The target is a metalloprotease from Actinacidiphila bryophytorum, possibly a single domain of it.

Target sequence: MRIEVTRSGGLAGLTRHAVLDTADHPDAGHLHALAEAALAPSGANRPPYPDGYSYTITTGTATVHCADGDLTPPQRDLIARVLAEGA

Starting nanobody, numbered sequentially along its chain: QVQLQESGGGLVQAGGSLRLSCAASGYIDNVLFDGWYRQAPGKEREFVAAIYASGSTFYADSVKGRFTISRDNAKNTVYLQMNSLKPEDTAVYYCAALVVRDTVEYYWGQGTQVTVSS

Structure prediction before any mutation:
Amino acid sequence: MRIEVTRSGGLAGLTRHAVLDTADHPDAGHLHALAEAALAPSGANRPPYPDGYSYTITTGTATVHCADGDLTPPQRDLIARVLAEGA
Amino acid sequence: QVQLQESGGGLVQAGGSLRLSCAASGYIDNVLFDGWYRQAPGKEREFVAAIYASGSTFYADSVKGRFTISRDNAKNTVYLQMNSLKPEDTAVYYCAALVVRDTVEYYWGQGTQVTVSS
């Protein structure tokens, strides 16, 4: 499974893309559980931070849009991991 | 610099319980998550449980409802409470920490043996 994160906005207006592929990944089971939680429907509708980033999380079958100030905990954790480990 | 040390492993009968501990020594910051992994003889290391800095927890399907990961930040220690143990839980259990600084670094403990007899 490919997990893609795009981060955009912020003060500099820069866009960052990262992809983490779970095929042959030693931690694939962990990443799959995290992705499932991050893509789950959320009822939270909090205002985003004024100067925060916006994010798109994409897997093969799903896309979620979210932003700083309105991230669910699994969304925050998945974003941090993909941006840290992804290509 | 960072060292992780597991303890609490041992021999237990099926249906029993054990609590594993993972103590970190040295300065540790920028931890994205702490986790437990296990490796049975002849098998690859597999994910068991993780706890993130956010407080989120995640479990492998094979242990959901039986195992609980927790963290005591004051003691710099991560726990794995293992209940309703089965023979298929027999493995060496490793704790790990993912640290994100200039690069992504995994830190691993030395492992502790858990043996579940039928």

The structures and outcomes described here are computed predictions, and none has been measured.

## Variant 1: position 50

For aspartate in place of the binder's Ala50, the model expects binding to fall sharply. Ala50, in CDR2, rests its methyl group against the target's His30. With aspartate, the model cannot place the binder reliably. A larger, charged side chain probably fits poorly so close to the histidine ring. The starting design remains the running best.

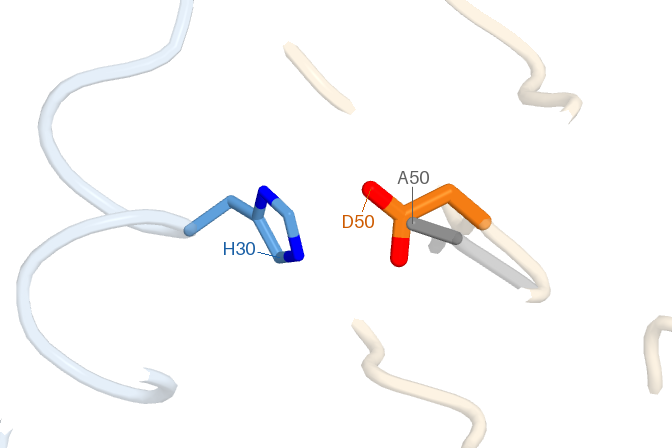
Aspartate in place of Ala50 near target His30, with the old side chain gray, the new one orange and target residues blue. Here and below, any dashes link polar atoms that lie close in one sampled model; a bond that most other predictions lack is treated as absent in the text.

## Variant 2: positions 54 and 56

Tyrosine in place of Ser54, with methionine in place of Ser56, is predicted to be unfavorable for binding. Both CDR2 serines hydrogen-bond to target Asp77. Tyr54 instead leans on target Arg76, and Met56 on Pro73 and Pro74, while binder Phe58 loses its hold on Pro74. The new nonpolar contacts apparently do not repay the loss of two hydroxyls serving a carboxylate. Neither change is kept.

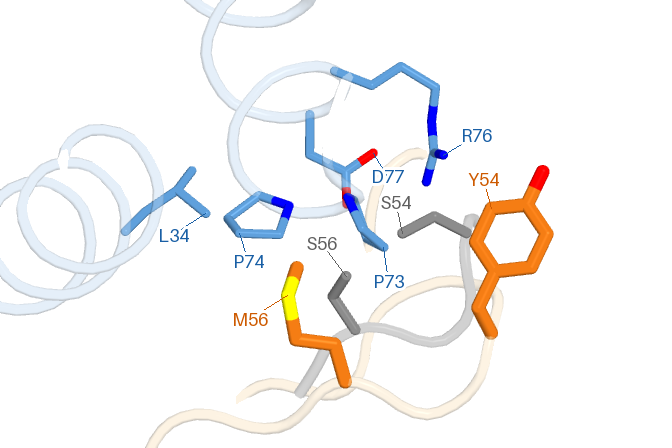
Tyrosine in place of Ser54 and methionine in place of Ser56, with target Pro73, Pro74, Arg76 and Asp77.

## Variant 3: positions 50 and 52

The variant with valine in place of Ala50 and arginine in place of Tyr52 behaves in the model as a badly compromised binder. Tyr52, in CDR2, hydrogen-bonds to target His30 and Arg81 and lies against His30, Leu34 and Asp77. The variant has no dependable bound structure. Arginine may be repelled by Arg81, and valine may crowd His30, but their effects cannot be separated. Both are discarded.

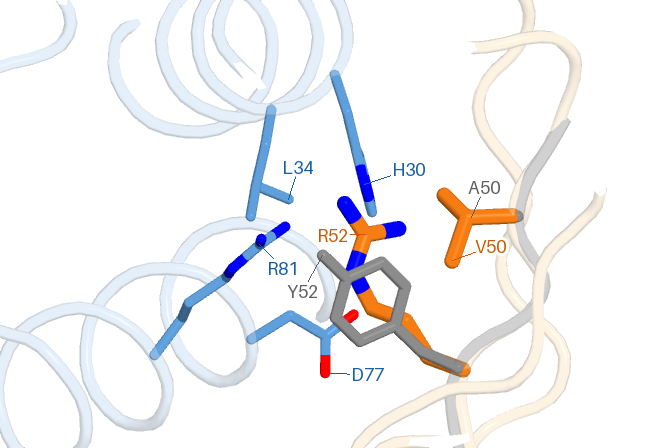
Valine in place of Ala50 and arginine in place of Tyr52, overlaid on the earlier pose with target His30, Leu34, Asp77 and Arg81.

## Variant 4: position 33

With glutamine in place of Phe33, predicted target binding is diminished. This CDR1 ring touches both His30 and Arg81 of the target. Glutamine forms a hydrogen bond to Arg81 but gives up His30, and binder Phe58 shifts toward His30, away from Ala37 and Pro74. A broad aromatic face seems worth more here than the new polar bond, and Phe33 stays.

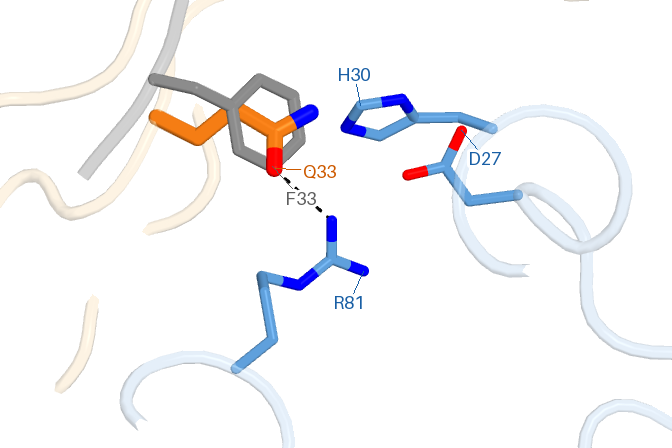
Glutamine in place of Phe33, with target Asp27, His30 and Arg81.

## Variant 5: position 50

Given serine in place of Ala50, modelled binding drops steeply. Where alanine meets target His30, serine adds only a hydroxyl, yet the model finds no convincing way to dock the binder. Together with the aspartate result, this suggests a snug site with little tolerance for extra bulk or polarity. Alanine is retained.

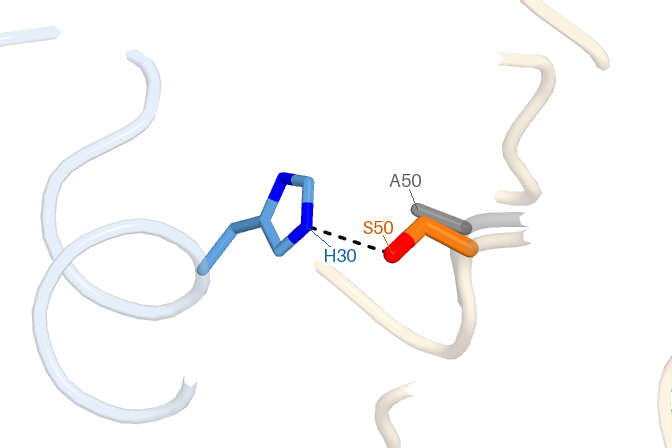
Serine in place of Ala50, beside target His30.

## Variant 6: positions 33 and 58

For leucine in place of Phe33 and tryptophan in place of Phe58, the model expects a large fall in binding. Phe58, in CDR2, covers a nonpolar patch formed by target Leu34, Ala37 and Pro74. No trustworthy complex emerges after the changes. Tryptophan could be too large for that patch, while leucine removes the ring that meets target His30 and Arg81. Either might be responsible, and neither is carried forward.

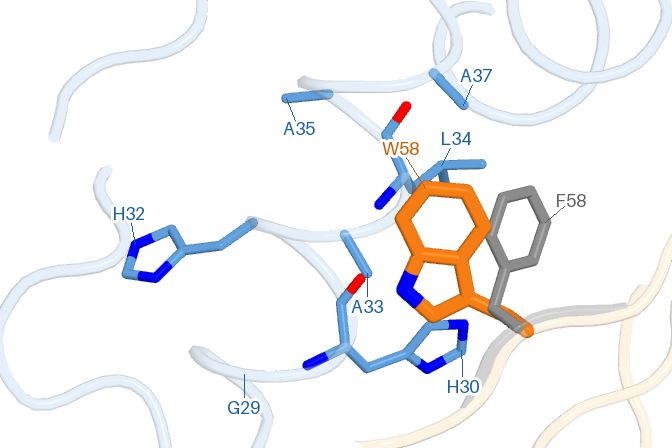
Tryptophan in place of Phe58, overlaid on the earlier pose with target residues including His30, Ala33, Leu34 and Ala37.

## Variant 7: position 106

Histidine in place of Tyr106 is predicted to be strongly unfavorable. This CDR3 tyrosine hydrogen-bonds to target Arg81 and Glu85, and with histidine the binder's position becomes uncertain. The shorter side chain may fail to reach those partners while offering nothing in return. The running best is unchanged.

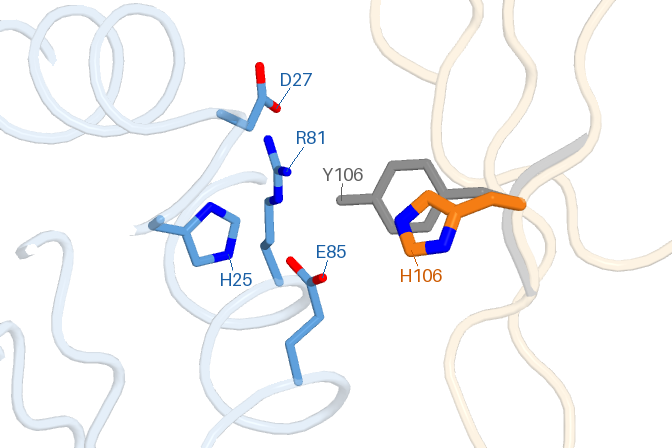
Histidine in place of Tyr106, overlaid on the earlier pose with target His25, Asp27, Arg81 and Glu85.

## Variant 8: positions 104 and 106

The variant with lysine in place of Val104 and glutamate in place of Tyr106 behaves, in the model, about like the running best. Val104, in CDR3, touches target Ala84 and Glu85. Lysine leaves Ala84 but forms a salt bridge with Glu85. Glu106 makes no lasting contact, and the bond from binder Ser56 to target Asp77 also disappears. The salt bridge may offset these losses, so the tyrosine's bonds appear dispensable in some settings. The pair is not adopted.

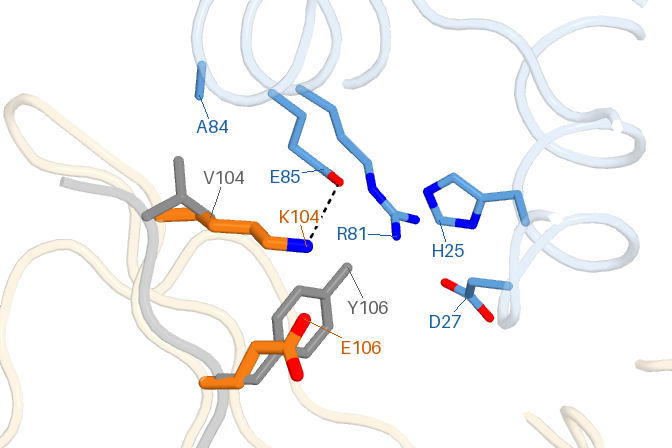
Lysine in place of Val104 and glutamate in place of Tyr106, with target Arg81, Ala84 and Glu85.

## Variant 9: positions 32 and 52

With glutamate in place of Leu32 and aspartate in place of Tyr52, computed binding is greatly diminished. Leu32, in CDR1, sits against target Ala80 and Arg81. Acids might seem to suit the arginine, but the model settles on no clear arrangement. The changes remove a nonpolar contact and the well-connected Tyr52 ring, and probably bring negative charge near target Asp77. Both are dropped.

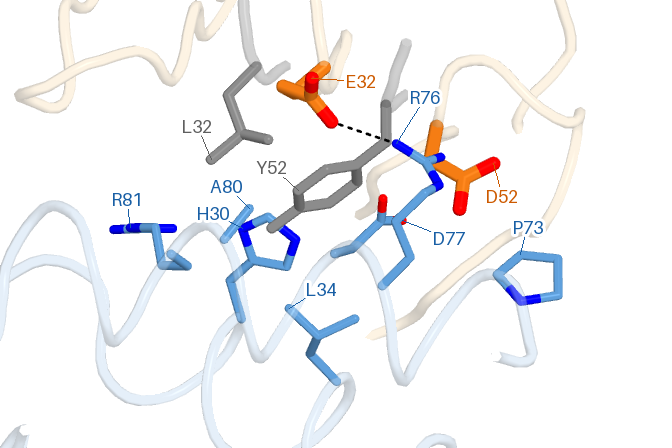
Glutamate in place of Leu32 and aspartate in place of Tyr52, with target His30, Asp77, Ala80 and Arg81.

## Variant 10: positions 32 and 58

Given isoleucine in place of Leu32 and serine in place of Phe58, predicted binding drops markedly. The complex is too uncertain to read new contacts from. Serine is small and polar, so it would likely leave the patch around target Leu34 uncovered. Isoleucine branches closer to the backbone than leucine and may also sit differently against target Ala80. Neither is kept.

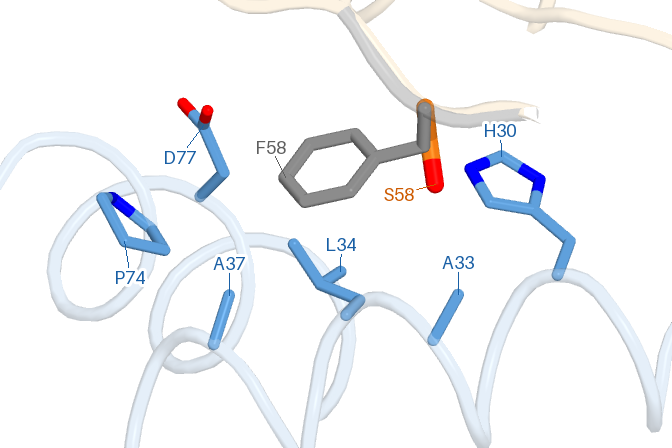
Serine in place of Phe58, overlaid on the earlier pose with target Ala33, Leu34, Ala37 and Pro74.

## Variant 11: positions 32 and 33

For tyrosine in place of Leu32 and asparagine in place of Phe33, the model expects binding to fall a long way. These neighbors together cover target His30, Ala80 and Arg81, and the variant cannot be positioned with any assurance. Asparagine removes the aromatic face, as glutamine did, and tyrosine may add crowding beside Ala80. The original pair remains.

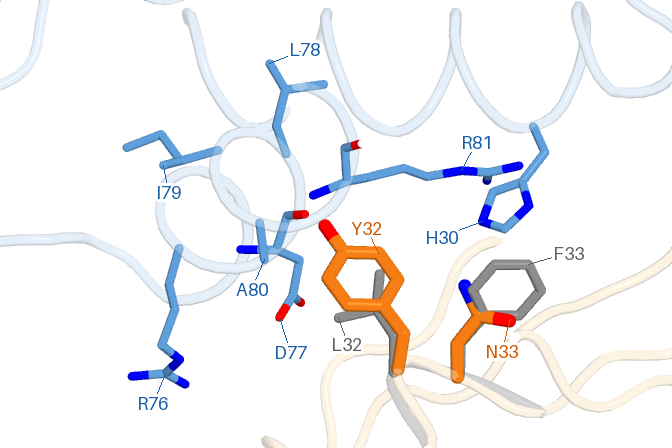
Tyrosine in place of Leu32 and asparagine in place of Phe33, overlaid on the earlier pose with target His30, Asp77, Ala80 and Arg81.

## Variant 12: positions 52 and 58

Asparagine in place of Tyr52, with methionine in place of Phe58, is computed to be highly unfavorable. Both original rings touch target Leu34, and without them no reliable binding mode appears. Asparagine can hydrogen-bond, but probably cannot span target His30, Asp77 and Arg81 as tyrosine does. This variant alone cannot apportion the loss, and it is set aside.

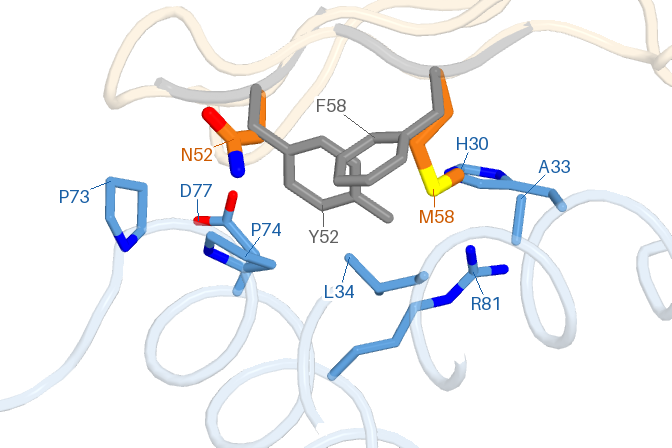
Asparagine in place of Tyr52 and methionine in place of Phe58, overlaid on the earlier pose with target His30, Leu34, Asp77 and Arg81.

## Variant 13: positions 58 and 104

The variant with methionine in place of Phe58 and isoleucine in place of Val104 behaves as a predicted near equal of the running best. Met58 keeps target Leu34 and Ala37 and trades Pro74 for Ala33. Ile104 meets target Ala84 and Glu85, just as valine does. Position 58 thus seems not to need a ring, which points to Asn52 as the likelier problem in the previous variant. The starting design is still the running best.

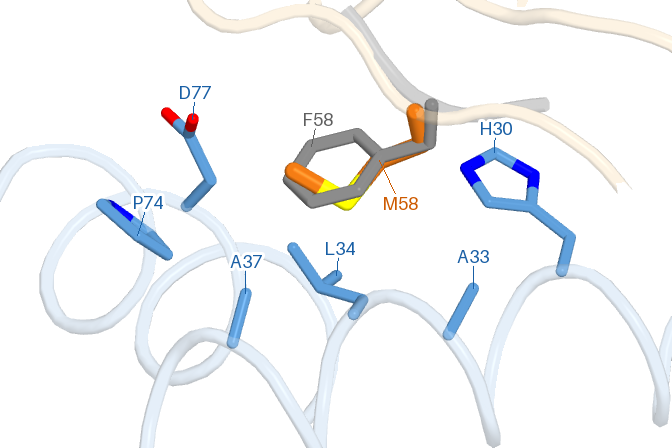
Methionine in place of Phe58, with target Ala33, Leu34, Ala37 and Pro74.

## Variant 14: positions 54 and 58

With arginine in place of Ser54 and histidine in place of Phe58, modelled binding is severely diminished. The model offers no credible complex. Arginine could in principle pair with the serine's partner, target Asp77, but would bring positive charge close to Arg76. Histidine, meanwhile, sets a polar ring on the nonpolar Leu34 patch. Either could hurt, and both are left behind.

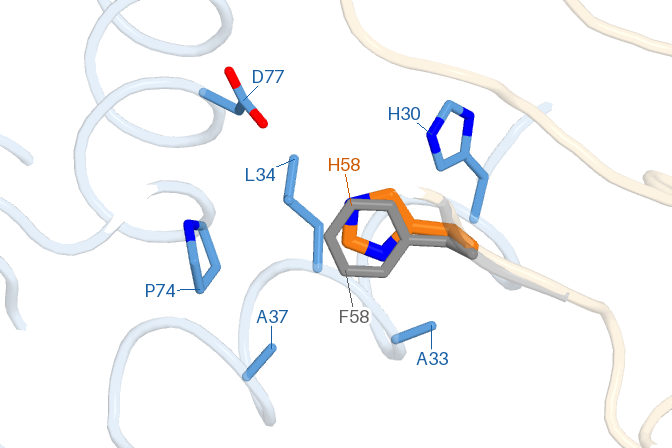
Histidine in place of Phe58, overlaid on the earlier pose with target Ala33, Leu34, Ala37 and Pro74.

## Variant 15: position 58

Given isoleucine in place of Phe58, predicted binding rises. Isoleucine keeps target Leu34, picks up Ala33 and releases Ala37 and Pro74. Elsewhere, the binder's framework residue Tyr37 gains a hydrogen bond to target His30. A compact, branched hydrocarbon may fit this helix better than the ring does, letting the framework settle closer. This variant becomes the running best.

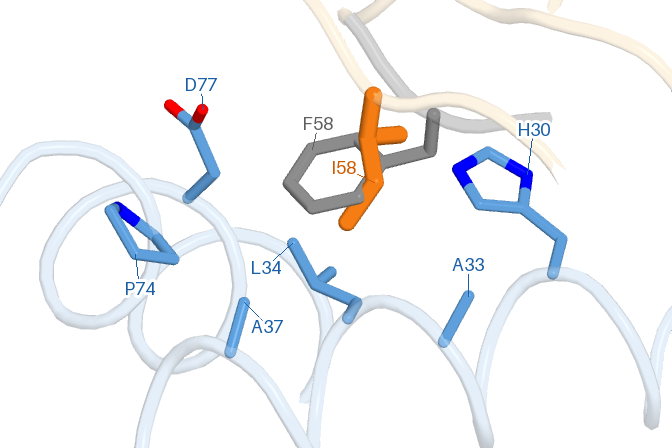
Isoleucine in place of Phe58, with target His30, Ala33, Leu34, Ala37 and Pro74.

## Variant 16: positions 54 and 104

For threonine in place of Ser54 and proline in place of Val104, added to the Ile58 design, the model expects binding to rise. In that design, Ser54 hydrogen-bonds to target Arg76 and Asp77, whereas threonine simply rests against Arg76. Pro104 keeps target Glu85 but leaves Ala84. Binder Tyr52 gains close contact with target Arg81, and binder Leu98 with Glu85.

Proline may stiffen CDR3, and threonine's methyl may suit the arginine's hydrocarbon stem. The contacts do not clearly explain the gain, however, and neither change can be credited alone. Both are carried forward.

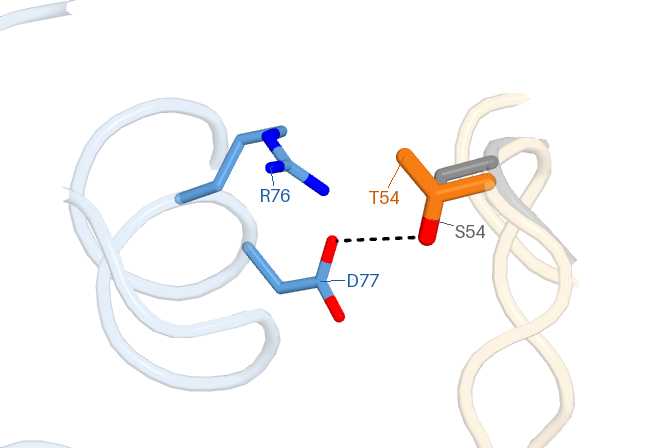
Threonine in place of Ser54, with target Arg76 and Asp77.

## The resulting design

The best design overall carries Thr54, Ile58 and Pro104. It is predicted to bind far better than the starting nanobody, and the model is confident of its interface.

Final sequence: QVQLQESGGGLVQAGGSLRLSCAASGYIDNVLFDGWYRQAPGKEREFVAAIYATGSTIYADSVKGRFTISRDNAKNTVYLQMNSLKPEDTAVYYCAALVVRDTPEYYWGQGTQVTVSS

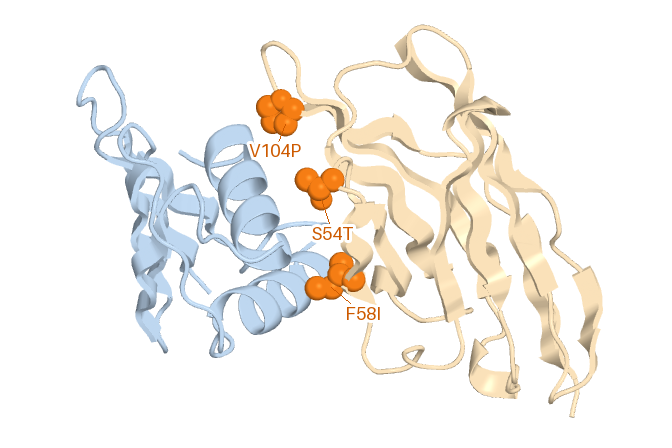
The whole final complex, with the target pale blue, the binder pale orange and the side chains that differ from the start as orange spheres.

## What this target wants

The predictions favor a binder that spans two helical stretches of the target, around His30 to Leu34 and Arg76 to Glu85. At the center, they favor aromatic side chains: binder Phe33 and Tyr52 each meet target His30 and Arg81. The framework helps, with Phe47 against target Gly29 and His30, and Tyr37 hydrogen-bonding to Asp27 and His30. Position 50 fares best as alanine, since even serine brings a large predicted loss.

Around this center, the model prefers a medium-sized nonpolar residue at binder position 58, with isoleucine covering target Ala33 and Leu34. It also supports keeping Leu32 against target Ala80 and Arg81, although that residue was only ever changed alongside another. Small hydroxyl-bearing side chains suit positions 54 and 56, with Thr54 against target Arg76 and Ser56 bonded to Asp77.

In CDR3, Val100 meets target Ala84, while Leu98 and Pro104 meet Glu85. Position 104 appears fairly permissive. Tyrosine is the favored choice at 106, where it bonds to target Arg81 and Glu85, though glutamate is tolerated when accompanied by Lys104.

The predictions argue against enlarging Ala50, removing the rings at 33 and 52, or putting histidine at 106. With less certainty, because the changes came in pairs, they also disfavor bulky residues at 54 and 56, and polar or oversized ones at 58. Although the target's surface carries many charges, no variant that adds a charged side chain improves predicted binding, and the gains come from compact, uncharged ones.